# Side chains at a nanobody's interface with a DUF3887 protein

A single tryptophan, set on a strand, distinguishes a binding site that also takes in acidic helix residues, leucines and several loops. The target is a DUF3887 domain-containing protein from Corynebacterium, possibly just one domain of it, and the binder is a 124-residue nanobody.

Target: MTATKTTHIAELGEKFLRHIINGEEAETVSMISPKLRKALPWSTIYSVWEDVLTETGAFESFDDTQVTSLGGTRTKEPTSQKLLSKILGTSLVITTLKHEAGEWMARVAFDRHENVIGLLILPVDATEFPF

Starting nanobody: QVQLVESGGGLVQAGDSLRLACAASGITFSNAAMGWFRQAPGKEREYIARINPKGSKTYYADSVKGRYTISRDNAKNTAYLQMNSLKPEDTANYYCAAFTYEPYPNYYRTYPYWGQGTQVTVSS

Predicted complex (target, then binder):
Amino acid sequence: MTATKTTHIAELGEKFLRHIINGEEAETVSMISPKLRKALPWSTIYSVWEDVLTETGAFESFDDTQVTSLGGTRTKEPTSQKLLSKILGTSLVITTLKHEAGEWMARVAFDRHENVIGLLILPVDATEFPF
Amino acid sequence: QVQLVESGGGLVQAGDSLRLACAASGITFSNAAMGWFRQAPGKEREYIARINPKGSKTYYADSVKGRYTISRDNAKNTAYLQMNSLKPEDTANYYCAAFTYEPYPNYYRTYPYWGQGTQVTVSS
């Protein structure tokens, strides 16, 4: 993956998260793969974000945003890894969300068409995750 | 059934210390972050301390920093709040919370569980 393409995907990952942070439903949903919209509706995303805010307070900043391919993911969960690895040309944006009372690892998966196909917001010390 | 049971509240004098405990059941405690909150009458609930599942990272609100210490004993499924140099403005109902999580194929959920609270009253 070229440096220009890596920078673009990283910006898309942060843009997607920024839309969630700002409560921007239409903008968030427009970035999600049509195939996934039933499995990842706005109501679920908003509920996830509310729980993050309840646990750790207000969002402050991103830190250390990285891009990798899903074939090189850090996950050890075989079923989830098998599911995601069947999607050729996928990219994964990984960033730290700094909040008032803690930090989260956010993971945003993109298909080859630059649409979101997965979102995880995990504690930074989580040891098991699907992608 | 998740249960969080707070204990150790009471009436104390300014300058005293008090230790709260939060005993958890019905969750995998070592995978949960633990928090302490307080709410005085007519005020919004205030976040005061958080400890990560391993106990290696803590957060404190500025109002209690240096006076309060959060800790956990994962073998006993219990979180603690040591409160030193108590002031009348620390008077509140103190709640523990456990934050658990559930993985899904395309997203991750966290769930807060709340205790019933224990009253701390600090007289001058």

Structures and binding changes alike are computed rather than measured, reflecting how a structure prediction model rates each variant's interface. Numbering runs sequentially along each chain, not by an antibody scheme. Each trial alters the working design, the best nanobody so far, and is compared with it.

## Trial 1: Y59F

Binder Y59, in CDR2, rests against target E100 and A101. What happens when it loses its hydroxyl?

Prediction: The swap is predicted to be tolerated, with essentially no change. F59 touches the same residues, so the hydroxyl seems dispensable here. The working design keeps Y59.

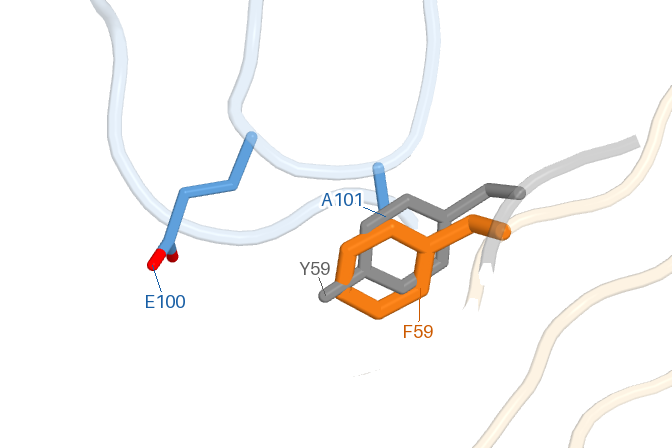
Y59F beside target E100 and A101, with the old side chain gray, the new one orange and the target's residues blue. These views use one predicted model apiece and draw its polar contacts as dashes; the discussion ignores those that don't recur across predictions.

## Trial 2: P112R

Binder P112, in CDR3, lies against target T54. How does a long, positive arginine fare here?

Prediction: Predicted affinity falls, and P112 stays. R112 forms a salt bridge with target D51 and a hydrogen bond to T54, but contacts shift elsewhere, and framework Y47 loses its hold on target E55. That rearrangement, or the loss of proline's rigidity, may outweigh the new bonds.

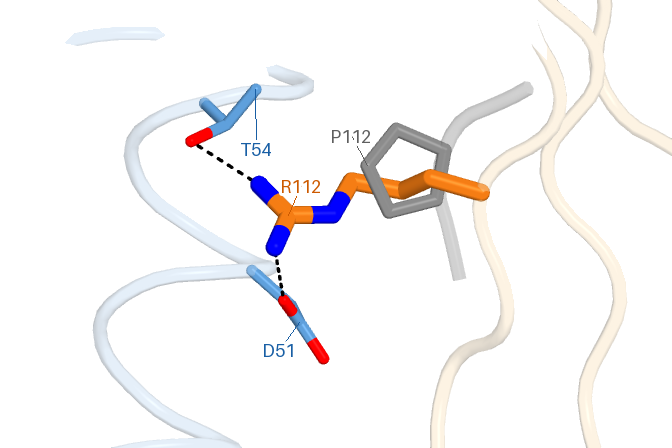
P112R with target D51 and T54.

## Trial 3: F99K

The ring of binder F99, in CDR3, sits against target T54 and E55. What does lysine do beside that glutamate?

Prediction: It is predicted to be severely damaging. The model cannot place the variant with confidence, so there are no new contacts to read. A nearby opposite charge apparently cannot replace the ring's packing.

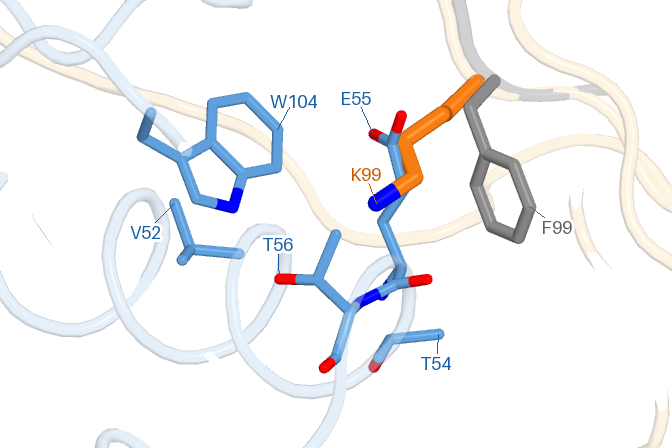
F99K laid onto the earlier design's pose, near target T54, E55 and W104.

## Trial 4: F99Y

Tyrosine preserves the ring that binder F99 sets against target T54 and E55. What comes of the added hydroxyl?

Prediction: Predicted affinity falls steeply, again with no reliable pose, and F99 is kept. The position may lack room or a partner for a polar group, though no contacts confirm this.

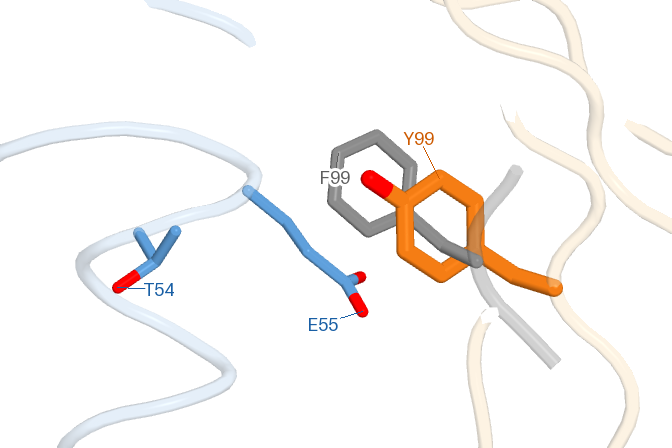
F99Y with target T54 and E55.

## Trial 5: T110Y

Binder T110, in CDR3, touches the target's tryptophan, W104. How does a much larger aromatic side chain compare?

Prediction: Predicted affinity holds about level, so T110 stays. Y110 keeps the W104 contact, reaches target P123 and hydrogen-bonds to the backbone of I121, while binder R109 loses contact with target V48. Gains and losses may cancel.

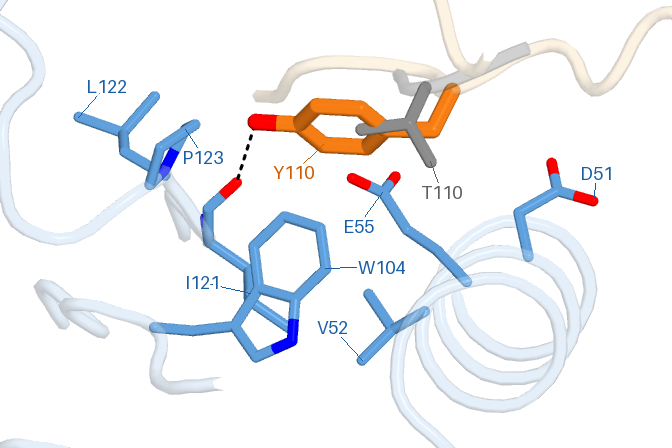
T110Y with target W104, I121 and P123.

## Trial 6: T110H

What if binder T110, against target W104, becomes histidine, a smaller and more polar ring than tyrosine?

Prediction: The swap is predicted to be advantageous and joins the working design. H110 nestles against target V48, D51 and W104 and hydrogen-bonds to the I121 backbone. Tyrosine makes that bond too, so histidine's edge may be its compact fit between helix and strand. Elsewhere, binder N106 gains a bond to the target's I117 backbone, binder Y59 trades target E100 for G102, and binder Y47 releases target E55.

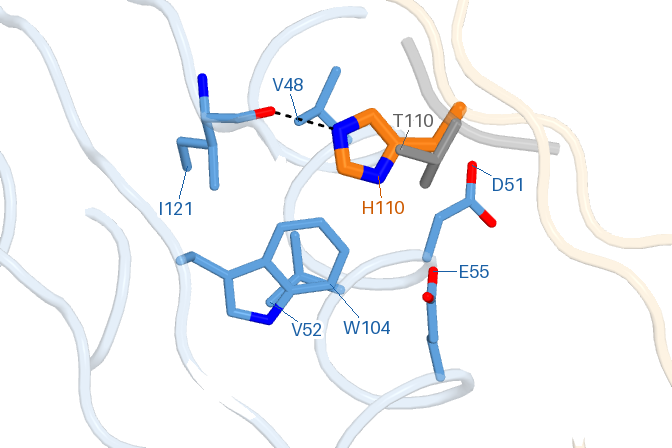
T110H with target V48, D51, W104 and I121.

## Trial 7: R50T

Binder R50, in CDR2, lies along target E55 and T56, forms a salt bridge with E55 and hydrogen-bonds to the A101 backbone. What does a short, neutral threonine do?

Prediction: Predicted affinity falls, and R50 remains. T50 retains only the bond to A101. Engaging the acidic helix probably takes arginine's reach and charge.

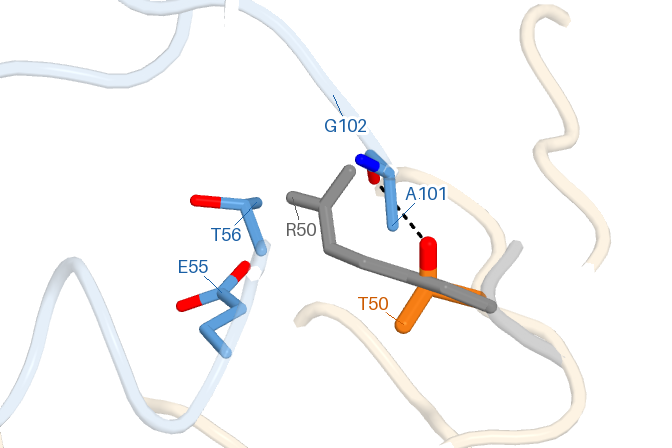
R50T with target E55, T56 and A101.

## Trial 8: Y59A

Binder Y59 now covers target A101 and G102. What follows from trimming it to a methyl group?

Prediction: The swap is predicted to be damaging and is dropped. A59 touches only A101, and binder R50 loses its bond to that residue's backbone. Since phenylalanine is tolerated, the likely cost is lost coverage of the target.

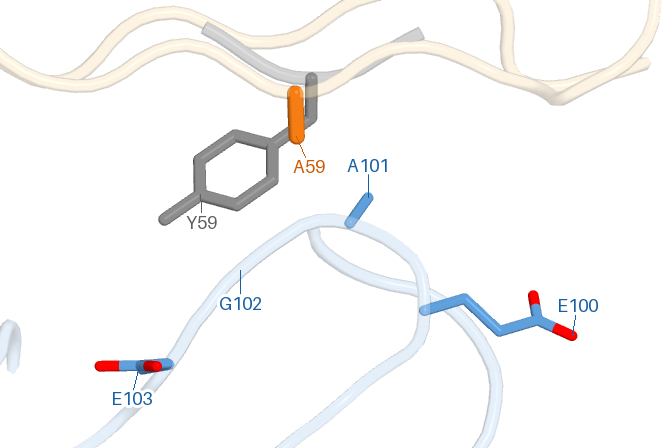
Y59A with target A101 and G102.

## Trial 9: H110M

Binder H110 contacts target V48, D51 and W104 and bonds to the I121 backbone. How does flexible, hydrophobic methionine fare?

Prediction: Predicted affinity falls sharply, no trustworthy pose emerges, and H110 stays. Methionine has neither a flat ring nor a side-chain hydrogen-bond donor, so hydrophobic bulk alone seems insufficient.

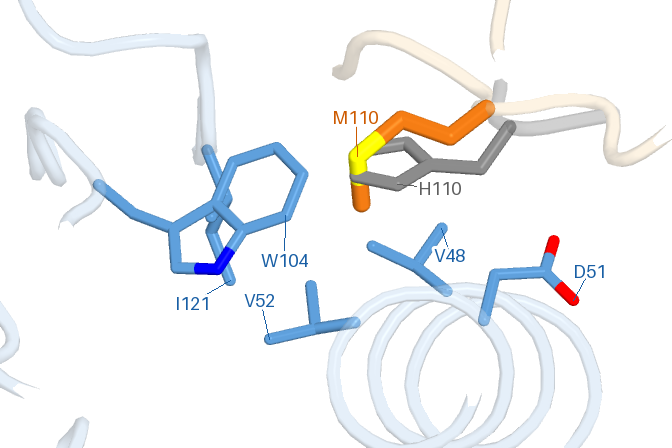
H110M with target V48, D51, W104 and I121.

## Trial 10: Y108I

Binder Y108, in CDR3, rests on target L120, L122 and F129 and hydrogen-bonds to the E128 backbone. What happens with a branched aliphatic side chain?

Prediction: Predicted affinity rises, and I108 is carried forward. It keeps both leucine contacts and meets target P130 in place of F129. The E128 bond disappears, as does binder R50's bond to target A101, which suggests that a snug nonpolar fit matters more than either.

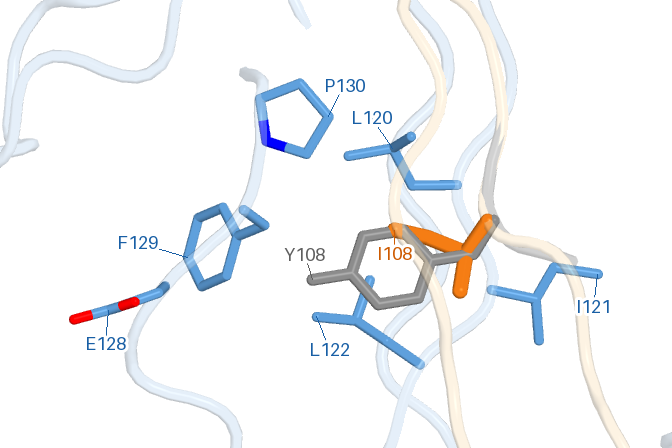
Y108I with target L120, L122, E128, F129 and P130.

## Trial 11: F99R

In the working design, binder F99 leans on target E55. What about arginine, which pairs a flat end group with a positive charge?

Prediction: Arginine is predicted to be very damaging, leaving the binding arrangement uncertain, so F99 stays. Lysine, tyrosine and arginine are all more polar than phenylalanine, hinting that this position needs a nonpolar side chain despite its acidic neighbour.

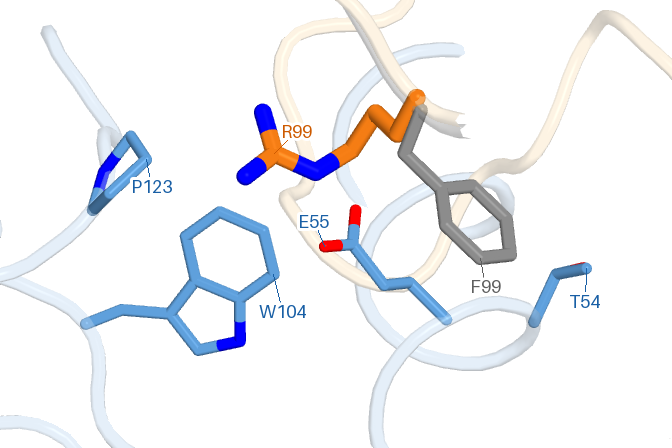
F99R laid onto the earlier design's pose, near target T54, E55 and W104.

## Trial 12: I108F

Binder I108 touches target L120, L122 and P130. How does a ring without tyrosine's hydroxyl compare?

Prediction: Predicted affinity falls, and I108 is retained. F108 holds the leucines but misses P130. With both aromatics behind isoleucine, the patch appears to select for shape as well as hydrophobicity.

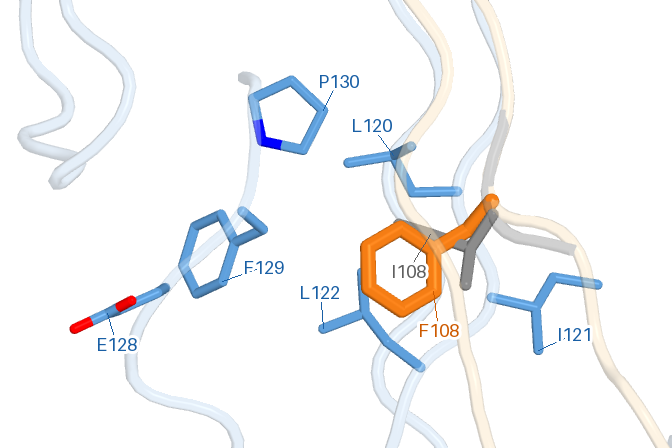
I108F with target L120, L122 and P130.

## Trial 13: A33S/N52D/Y59T

Binder A33, in CDR1, grazes target E55. In CDR2, N52 hydrogen-bonds to target D125, and Y59 covers target A101 and G102. What do a serine, an aspartate and a threonine do together?

Prediction: The combination is predicted to be advantageous, and all three swaps enter the working design. S33 only brushes target E55 and P123. D52 bonds to the target's V124 backbone, despite lying near the like-charged D125. T59 keeps tyrosine's contacts and adds a bond to the A101 backbone. Binder G55 and S56 also gain hydrogen bonds to target D125. A better-seated CDR2 is a plausible cause, but this trial cannot credit any one swap.

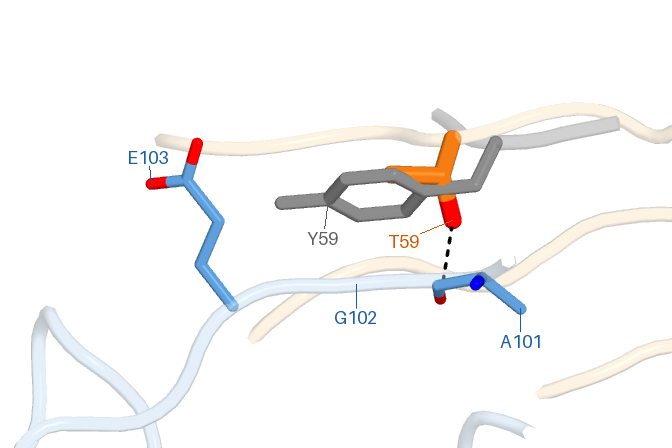
Y59T, one of the three swaps, with target A101, G102 and E103.

## Trial 14: D52W

Binder D52 bonds to the target's V124 backbone and sits against D125. What happens when a bulky, neutral tryptophan replaces it?

Prediction: Predicted affinity falls, so D52 stays. W52 spreads across target G102, E103, P123, V124 and D125, but the V124 bond is gone. Binder G55 also loses its bond to target D125, and binder Y101 its contact with target L122. The extra surface apparently does not repay those losses.

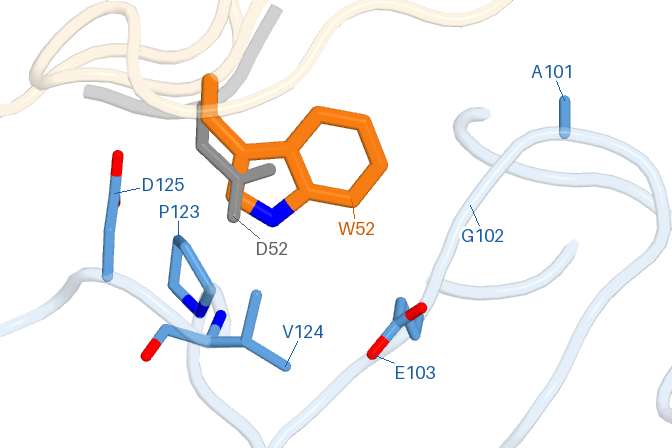
D52W with target G102, E103, P123, V124 and D125.

## Trial 15: H110N

Binder H110 sits among target V48, D51, W104 and I121, bonded to the I121 backbone. How does asparagine, another hydrogen-bond donor, compare?

Prediction: The swap is predicted to be highly damaging, with no dependable pose, and H110 remains. Taken with the methionine result, this suggests that packing and hydrogen bonding are needed together, in a geometry that histidine supplies best.

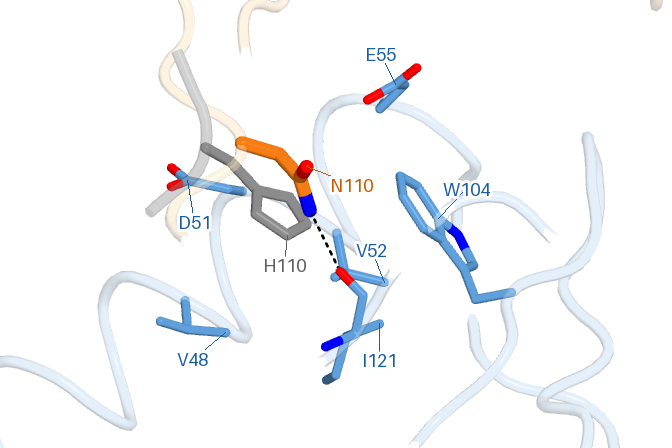
H110N with target V48, D51, W104 and I121.

## Trial 16: D52N

Binder D52, bonded to the target's V124 backbone, holds its negative charge close to target D125. What does restoring neutral asparagine do?

Prediction: Predicted affinity falls, and D52 is kept. N52 bonds to D125 instead of V124, while the backbones of binder G55 and S56 lose their bonds to D125. This reversal isolates a contribution from aspartate, which probably arranges CDR2 well enough to offset the charge repulsion.

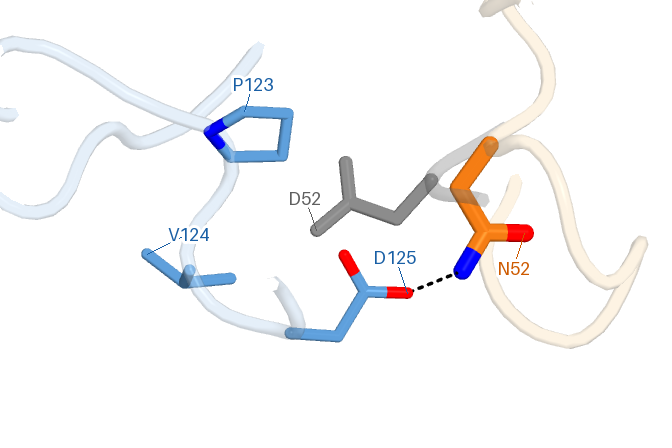
D52N with target P123, V124 and D125.

## Trial 17: Y101F

Binder Y101, in CDR3, hydrogen-bonds to target E55 and lies against W104, L122 and P123. What is the effect of removing its hydroxyl?

Prediction: Predicted affinity falls a long way, and Y101 stays. F101 touches only P123, and binder D52 and P53 lose contacts with the target's P123–D125 loop. New contacts from binder F99, P112 and W114 to target D51 or T54 do not compensate. The hydroxyl likely anchors the ring and helps position the surrounding interface.

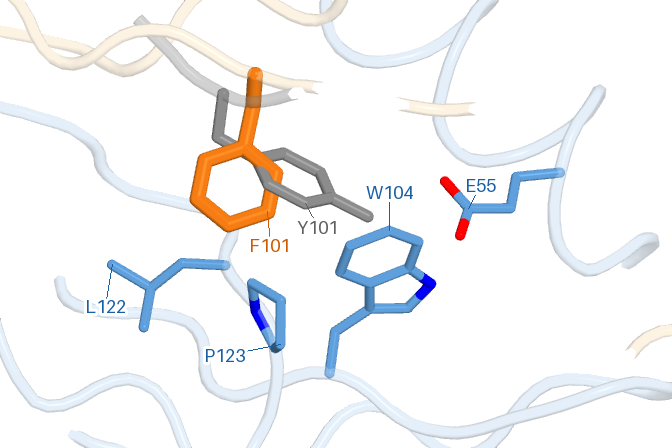
Y101F with target E55, W104, L122 and P123.

## What this target wants

The best design is the one from trial 13, carrying A33S/N52D/Y59T/Y108I/T110H. Its predicted affinity is far above that of the start, and its interface is modelled with confidence.

Final nanobody: QVQLVESGGGLVQAGDSLRLACAASGITFSNASMGWFRQAPGKEREYIARIDPKGSKTTYADSVKGRYTISRDNAKNTAYLQMNSLKPEDTANYYCAAFTYEPYPNYIRHYPYWGQGTQVTVSS

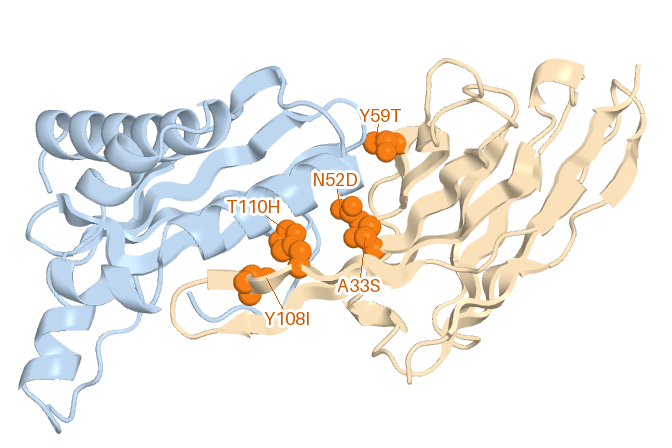
The final complex, with the target pale blue, the binder pale orange and side chains that differ from the start shown as orange spheres.

In CDR3, the predictions favor histidine at 110, fitted against target W104 and bonded to the I121 backbone, and isoleucine at 108 on the nonpolar patch of target L120, L122 and P130. Around target E55, they favor a nonpolar ring from binder F99, a hydroxyl from Y101 and a salt bridge from R50.

In CDR2, they favor aspartate at 52, which appears to help binder G55 and S56 grip target D125. Position 59 seems to need enough side chain to cover target A101 and G102, as threonine does.

The predictions argue against polar or charged replacements at binder position 99, aromatics at 108, methionine or asparagine at 110, arginine at 112, tryptophan or asparagine at 52, shortening R50, alanine at 59 and removing the Y101 hydroxyl. Throughout, they favor close fit and well-placed hydrogen bonds over added bulk or simple charge matching.